# Shaping a minibinder against gluconokinase

A phenylalanine sits at the end of a short helix in bacterial gluconokinase, just ahead of a histidine and two consecutive prolines. That stretch, together with a neighbouring helix and its acidic side chains, is the site we are looking at. Our binder is a miniprotein of 65 residues. Every structure and every effect on binding here is predicted by a model, not measured at the bench.

Here is the target: MSVVRWVVMGVSGCGKSTVGQALATRLQVAFVEGDQFHPPANVAKMSAGLPLDDDDRAGWLLALQAELRRAAEEGVGLVVSCSSLKRRYRDLLRAGDPALRFAHLDGPRELIAARMQARHDHYMPPSLLDSQFRDLEPLQADEAGVTLSITVAPEQLVARILGDE

And here is the starting binder: QEERADQQIRKFIEFAAEKFRRNGNIRVVEYFAKGFLKFMLEQFGPEAAEKARRAFEEFLREVLQ

Predicted starting complex, target first:
């Protein structure tokens, strides 16, 4: 198996955890759920409806960077789910592993909103989803990775990430 | 309230210990503490933040020994 490290990125509701777990299984590598790396202060703020600031996100992103760095130093693969909406967040993660690749699960706001409503997962009001789309900076041409439409099934998304036809 | 502040301190120390066991990277844990102490000051005031600082310093002594 190739030694690869991936971040599966995108707005809330795009399928990061589902696709990320499937990708990690296919690659036979570990999967890290990025949201589990929020410190209790971040969890408390989000539970109280308080916004996270740049210092709050930086700690979370640095913890994920450390996971990627360790995997790279050990010569093992890893898949991480993380929204990674802005280029500067992706640059921070990439500083831990220069060979890191990003898979952007891209889809229309309306499709994502409909999928979130069907799951009875109401932690994301529409205005918060709108702000995530405003924050989203698509992968740039100099960034290693792939952008994929979520209109296809998760298994096909995984196959496309791996370059399978 | 003081009980809520003490609970947050215990949660943070448990989180810090878990992340240190996972990665061994003390710099990441110290960075988390910076955010945590700011949170404690803003939400619970300077007395709680000082208690949090002392708890984290004790944690550091234990893991760096």

From the binder's first helix, F15 lies across target residues F37 to P40, and R22 pairs with the target's E67. From its second helix, F32 meets the target's P39, G59, W60 and A63, while K38 reaches a cluster of aspartates. All changes are in the binder, and we compare each mutant with the best design so far, which we call the reference.

## 1. K38R

With K38R in place, predicted binding stays level. The lysine forms salt bridges with the target's D53 and D55, and the arginine with D55 and D56. Either positive side chain seems to suit this acidic patch, and the reference keeps its lysine.

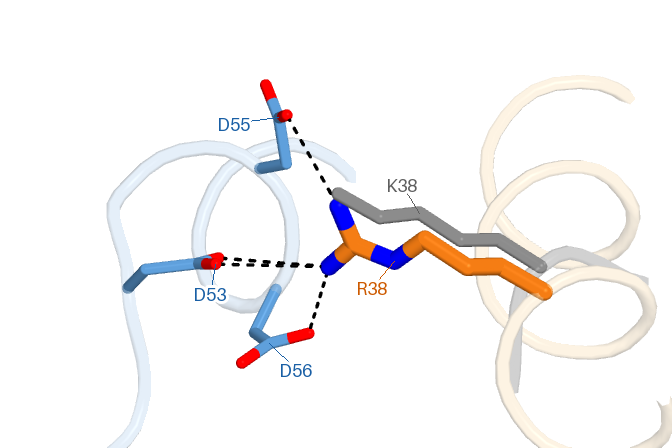
K38R, with the old side chain in gray, the new one in orange, and target residues D53, D55 and D56 in blue. Throughout, dashed lines are the polar contacts of just the one model drawn; some don't hold up in repeat predictions, and the text doesn't count them.

## 2. F15Q

The F15Q mutant is dropped: it is predicted to bind far worse. Phenylalanine covers the target's F37, H38, P39 and P40, whereas with glutamine the model cannot place the binder reliably. Aromatic faces sit well against proline rings, and a flexible polar amide is probably a poor substitute.

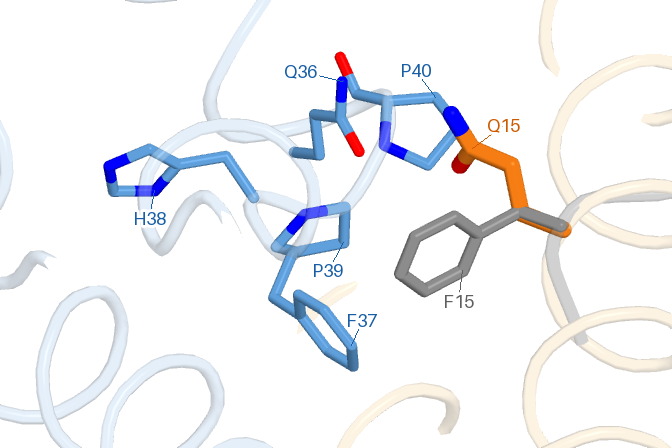
F15Q, laid onto the reference pose, beside target residues Q36 to P40.

## 3. Q8M/F36W

The Q8M/F36W pair is neutral for modelled affinity. In the first helix, methionine rests against the target's P40, which glutamine only grazes. In the second, tryptophan gives up phenylalanine's faint touch on the target's A41. We cannot separate their effects, and neither is carried forward.

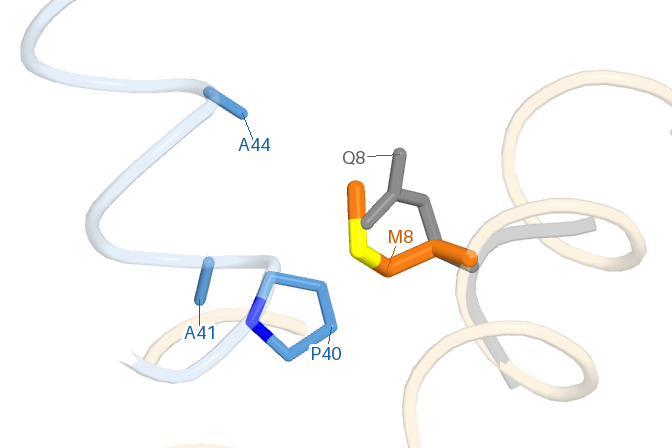
Q8M near target residues P40, A41 and A44.

## 4. K11R

Binding after K11R is about the same, as far as the prediction goes. Lysine leans on the target's P40 from the first helix; arginine keeps the charge but hardly reaches the proline. That contact appears to matter little, and K11 stays.

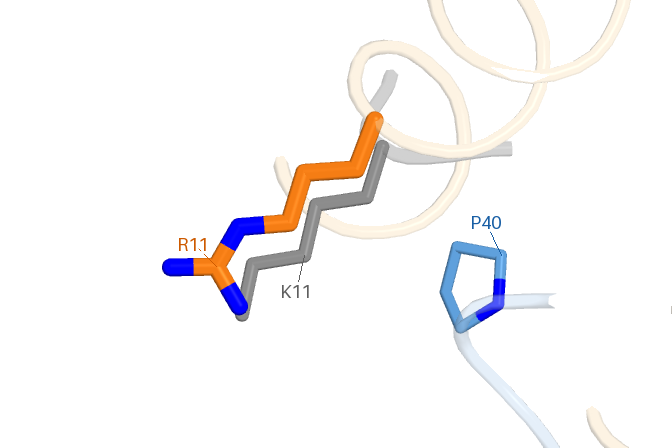
K11R next to the target's P40.

## 5. F15I/G24W

With F15I/G24W in place, predicted binding falls sharply, and we keep neither change. The ring over the target's F37 to P40 is gone, and a loop glycine with no lasting target contact becomes bulky. No dependable bound arrangement emerges. The lost ring, a strained loop or both could be responsible.

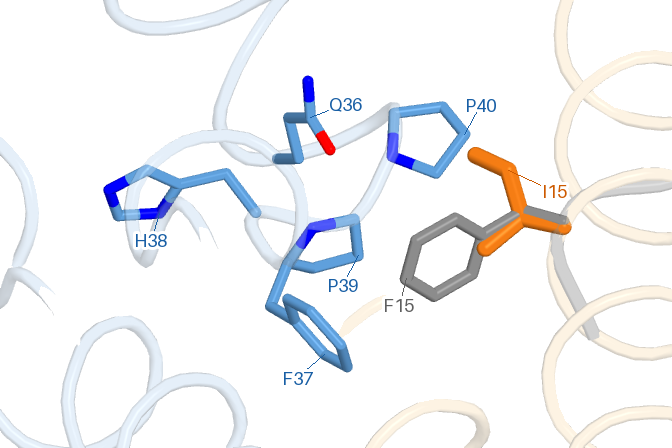
F15I, superimposed on the reference pose, with target residues Q36 to P40.

## 6. F32Y

The F32Y mutant is a keeper, predicted to bind far better. The ring retains its contacts with the target's P39, G59, W60 and A63, and the residue gains a hydrogen bond to the backbone of the target's F37. Tyrosine differs only by a hydroxyl, so the likely benefit is a polar anchor added to a ring that already fits. This becomes the reference.

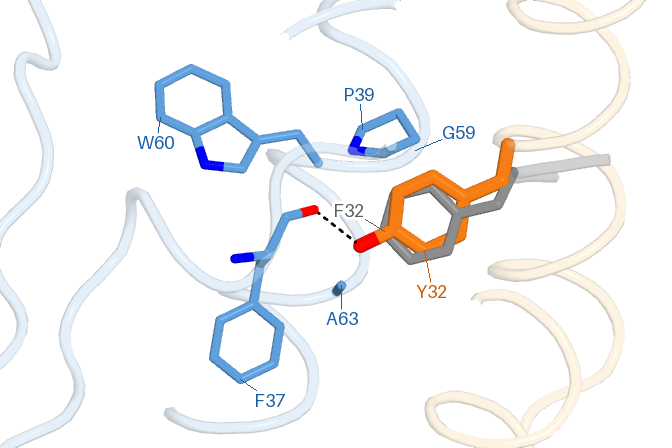
F32Y among target residues F37, P39, G59, W60 and A63.

## 7. R22L

The R22L substitution greatly reduces computed affinity. Leucine still touches the target's F37, but loses the salt bridge to E67 and a backbone hydrogen bond involving R70. Arginine's pairing with E67 seems well worth the cost of lying near the positive R70, so we retain R22.

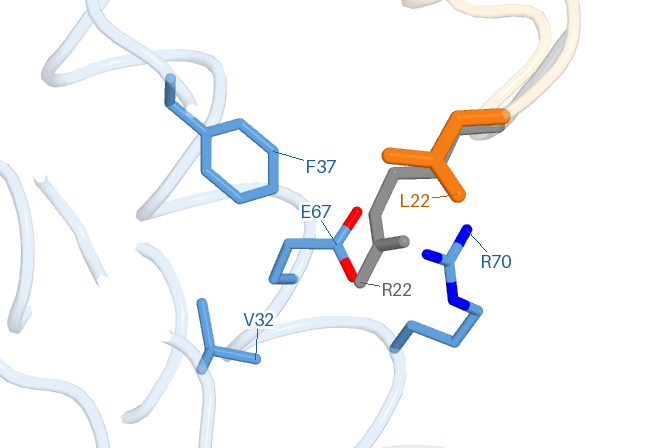
R22L with target residues V32, F37, E67 and R70.

## 8. Y31F

After Y31F, expected binding is essentially unchanged. Either ring, projecting from the second helix, lies against the target's A58 and L62. This hydroxyl looks dispensable, and the reference stands.

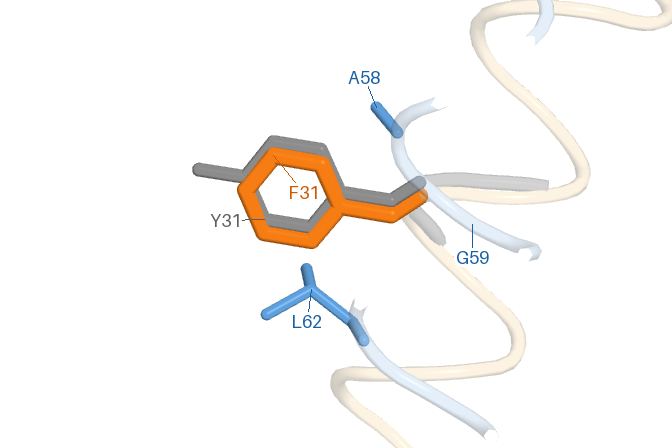
Y31F beside target residues A58, G59 and L62.

## 9. Y31W

With Y31W in place, modelled binding holds steady. The larger ring meets the same target residues, A58 and L62, so extra aromatic surface apparently buys nothing here. We stay with the reference.

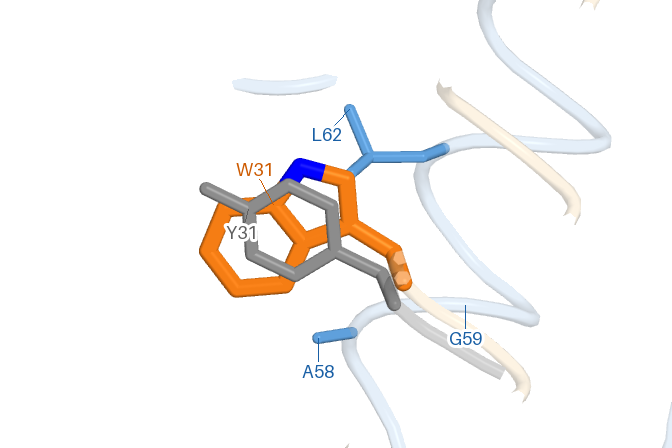
Y31W facing target residues A58, G59 and L62.

## 10. Y32T

The Y32T mutant is set aside, with far weaker predicted binding. Threonine reaches the target's P39 and G59, but loses W60, A63 and the hydrogen bond to F37. Elsewhere, binder K19 loses its bond to the target's Q36 backbone and binder K38 lets go of D55, although binder F39 gains contact with A44. A short side chain here may shift how the whole binder sits.

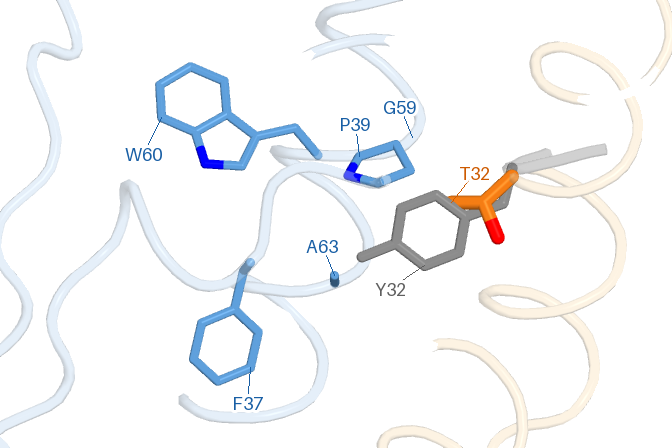
Y32T among target residues F37, P39, G59, W60 and A63.

## 11. Q8W/Y32Q

The Q8W/Y32Q pair sharply lowers predicted affinity and is discarded. In the reference, Q8 only brushes the target's P40, while Y32 supplies both ring contacts and the backbone hydrogen bond. The mutant's placement is too uncertain to give contacts. Losing tyrosine is the likelier cause, given Y32T, but this pair does not isolate it.

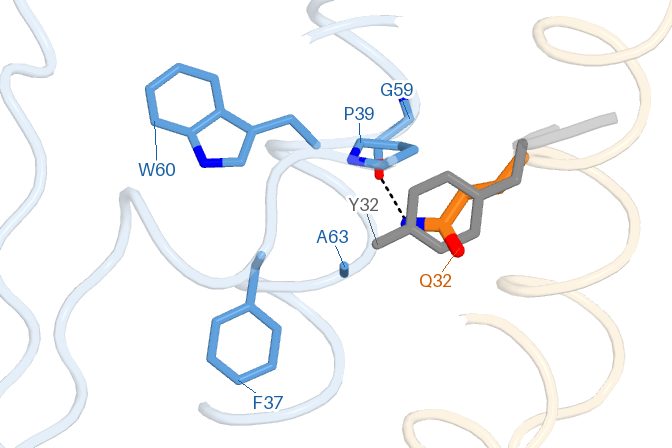
Y32Q with target residues F37, P39, G59, W60 and A63.

## 12. N23Y

Binding after N23Y is much reduced in the prediction. In the current reference, this first-helix asparagine merely skims the target's A66 and R70. Tyrosine presses against A63, A66 and E67, with hydrogen bonds to E67 and the A63 backbone. Meanwhile, binder R22 loses its close fit against E67 and its backbone bond with R70, and binder K19 loses its bond to Q36. The new contacts seem to come at the neighbours' expense, so N23 remains.

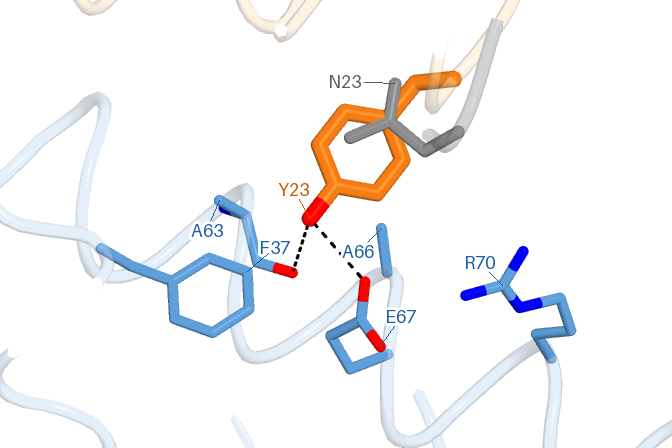
N23Y near target residues F37, A63, A66, E67 and R70.

## 13. F15V

With F15V in place, computed binding drops steeply, and we keep F15. The contacts along the target's F37 to P40 give way to an uncertain complex. Valine is nonpolar but short and branched, which suggests that hydrophobicity alone is insufficient here.

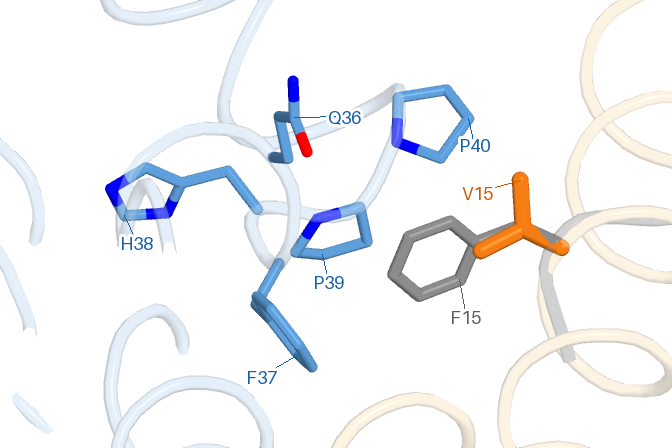
F15V, overlaid on the reference pose, beside target residues Q36 to P40.

## 14. F15V/R22K

The F15V/R22K mutant is rejected, since it is expected to bind far worse. It replaces both the ring over the target's prolines and the arginine paired with E67, and the model finds no convincing fit. F15V alone is already very damaging, so we cannot tell whether lysine could serve at position 22.

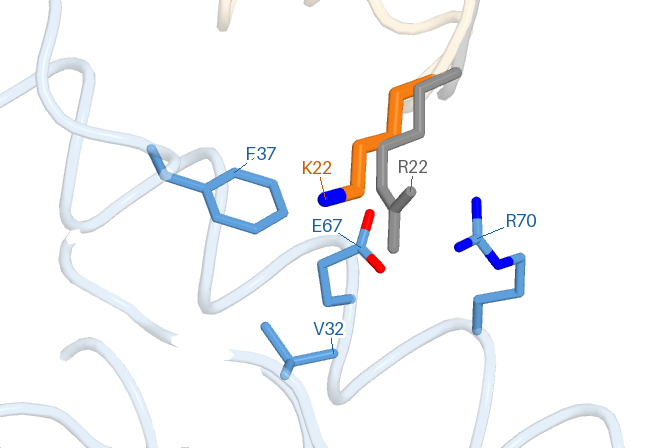
R22K, with the mutant laid onto the reference pose, near target residues V32, F37, E67 and R70.

## 15. K11Y

The K11Y substitution is neutral for predicted affinity. Tyrosine rests on the target's P40, as lysine does. Position 11 appears to need no positive charge and to gain nothing from a ring, so the reference is unchanged.

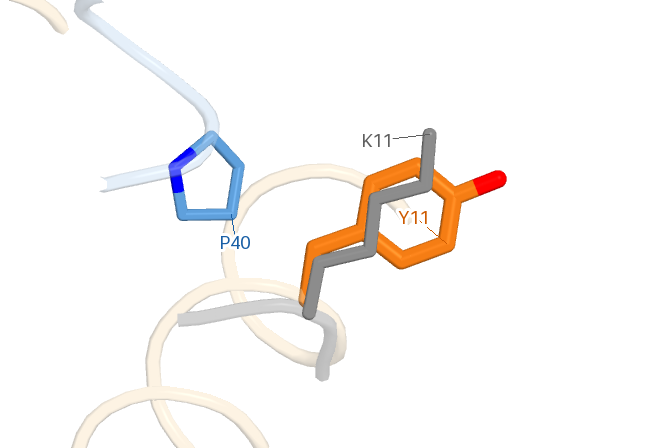
K11Y beside the target's P40.

## 16. F15Y

After F15Y, modelled binding is far weaker, and phenylalanine stays. Adding just a hydroxyl to the ring that spans the target's F37 to P40 leaves the binder without a trustworthy position. Perhaps that group lacks room or a polar partner, but we have no contacts to settle the question.

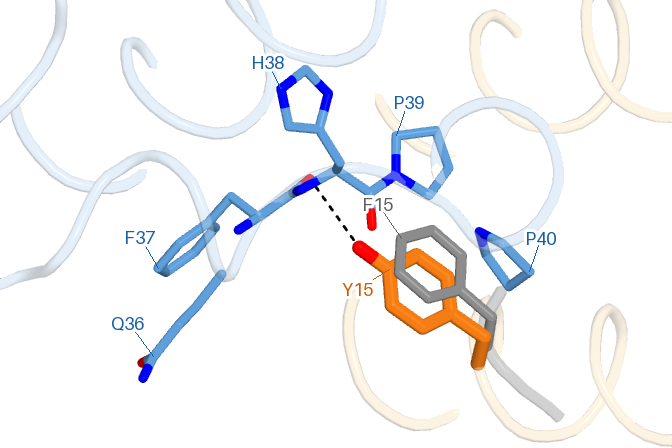
F15Y with target residues Q36 to P40.

## 17. V28I

With V28I in place, predicted binding rises. Both side chains reach from the second helix to the target's L62 and A63, so the contacts alone do not explain the gain. Isoleucine's extra carbon may fit that nonpolar surface more snugly. The new reference carries V28I along with F32Y.

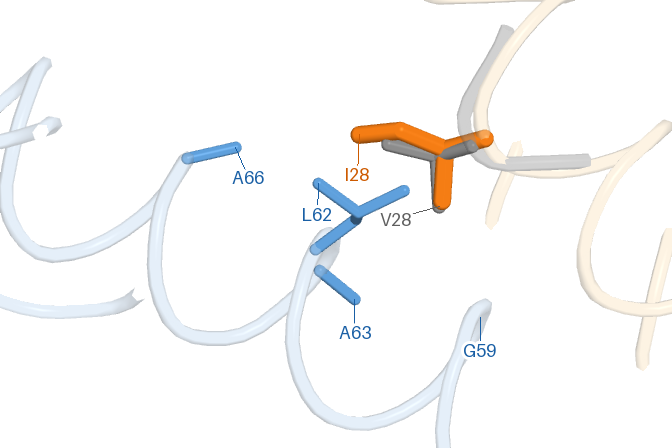
V28I facing target residues G59, L62, A63 and A66.

## 18. K19M/Y31A

The K19M/Y31A mutant is kept, as it is predicted to bind better. In the first helix, methionine maintains lysine's contact with the target's F37 but gives up the hydrogen bond to the Q36 backbone. In the second, alanine still touches the target's A58 but no longer reaches L62. An uncharged chain may suit F37, or removing the large ring may ease the fit. The changes arrive together, so neither gets the credit alone.

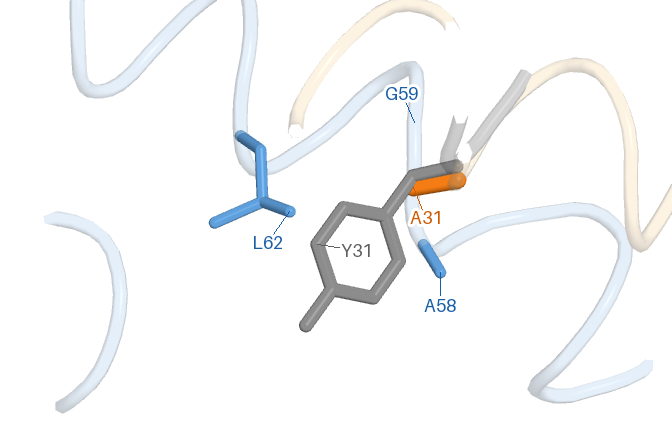
Y31A beside target residues A58, G59 and L62.

## What this target wants

The best design overall is K19M/V28I/Y31A/F32Y. It is predicted to bind far better than the start, and its interface is modelled with confidence.

Its sequence is: QEERADQQIRKFIEFAAEMFRRNGNIRIVEAYAKGFLKFMLEQFGPEAAEKARRAFEEFLREVLQ

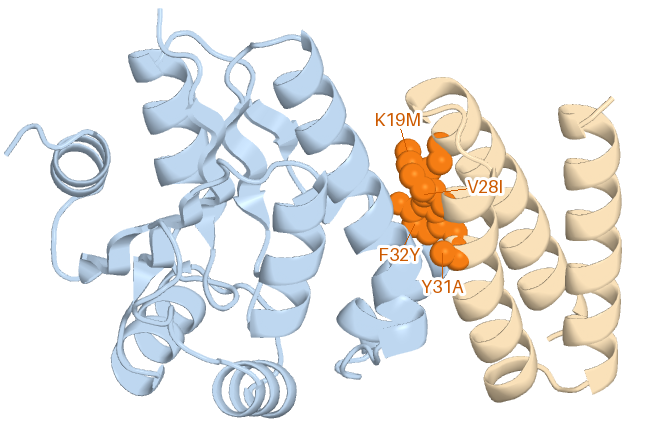
The whole final complex, with the target in pale blue, the binder in pale orange, and the side chains changed by K19M/V28I/Y31A/F32Y as orange spheres.

The predictions favor an interface carried by binder positions 15, 22 and 32. Position 15 calls for phenylalanine across the target's F37 to P40. Position 22 does well with arginine, lying against F37 and pairing with E67. Position 32 prefers tyrosine, whose ring meets P39, G59, W60 and A63 while it hydrogen-bonds to the F37 backbone.

Around these, the predictions favor isoleucine at 28, against the target's L62 and A63, and methionine at 19 combined with alanine at 31. Lysine and arginine serve about equally at 38, facing the target's aspartates, and position 11 tolerates lysine, arginine or tyrosine.

They argue against glutamine, valine or even tyrosine at 15, leucine at 22, and a short side chain such as threonine at 32. They also disfavor tyrosine at 23, where added contacts appear to disturb those the binder already makes.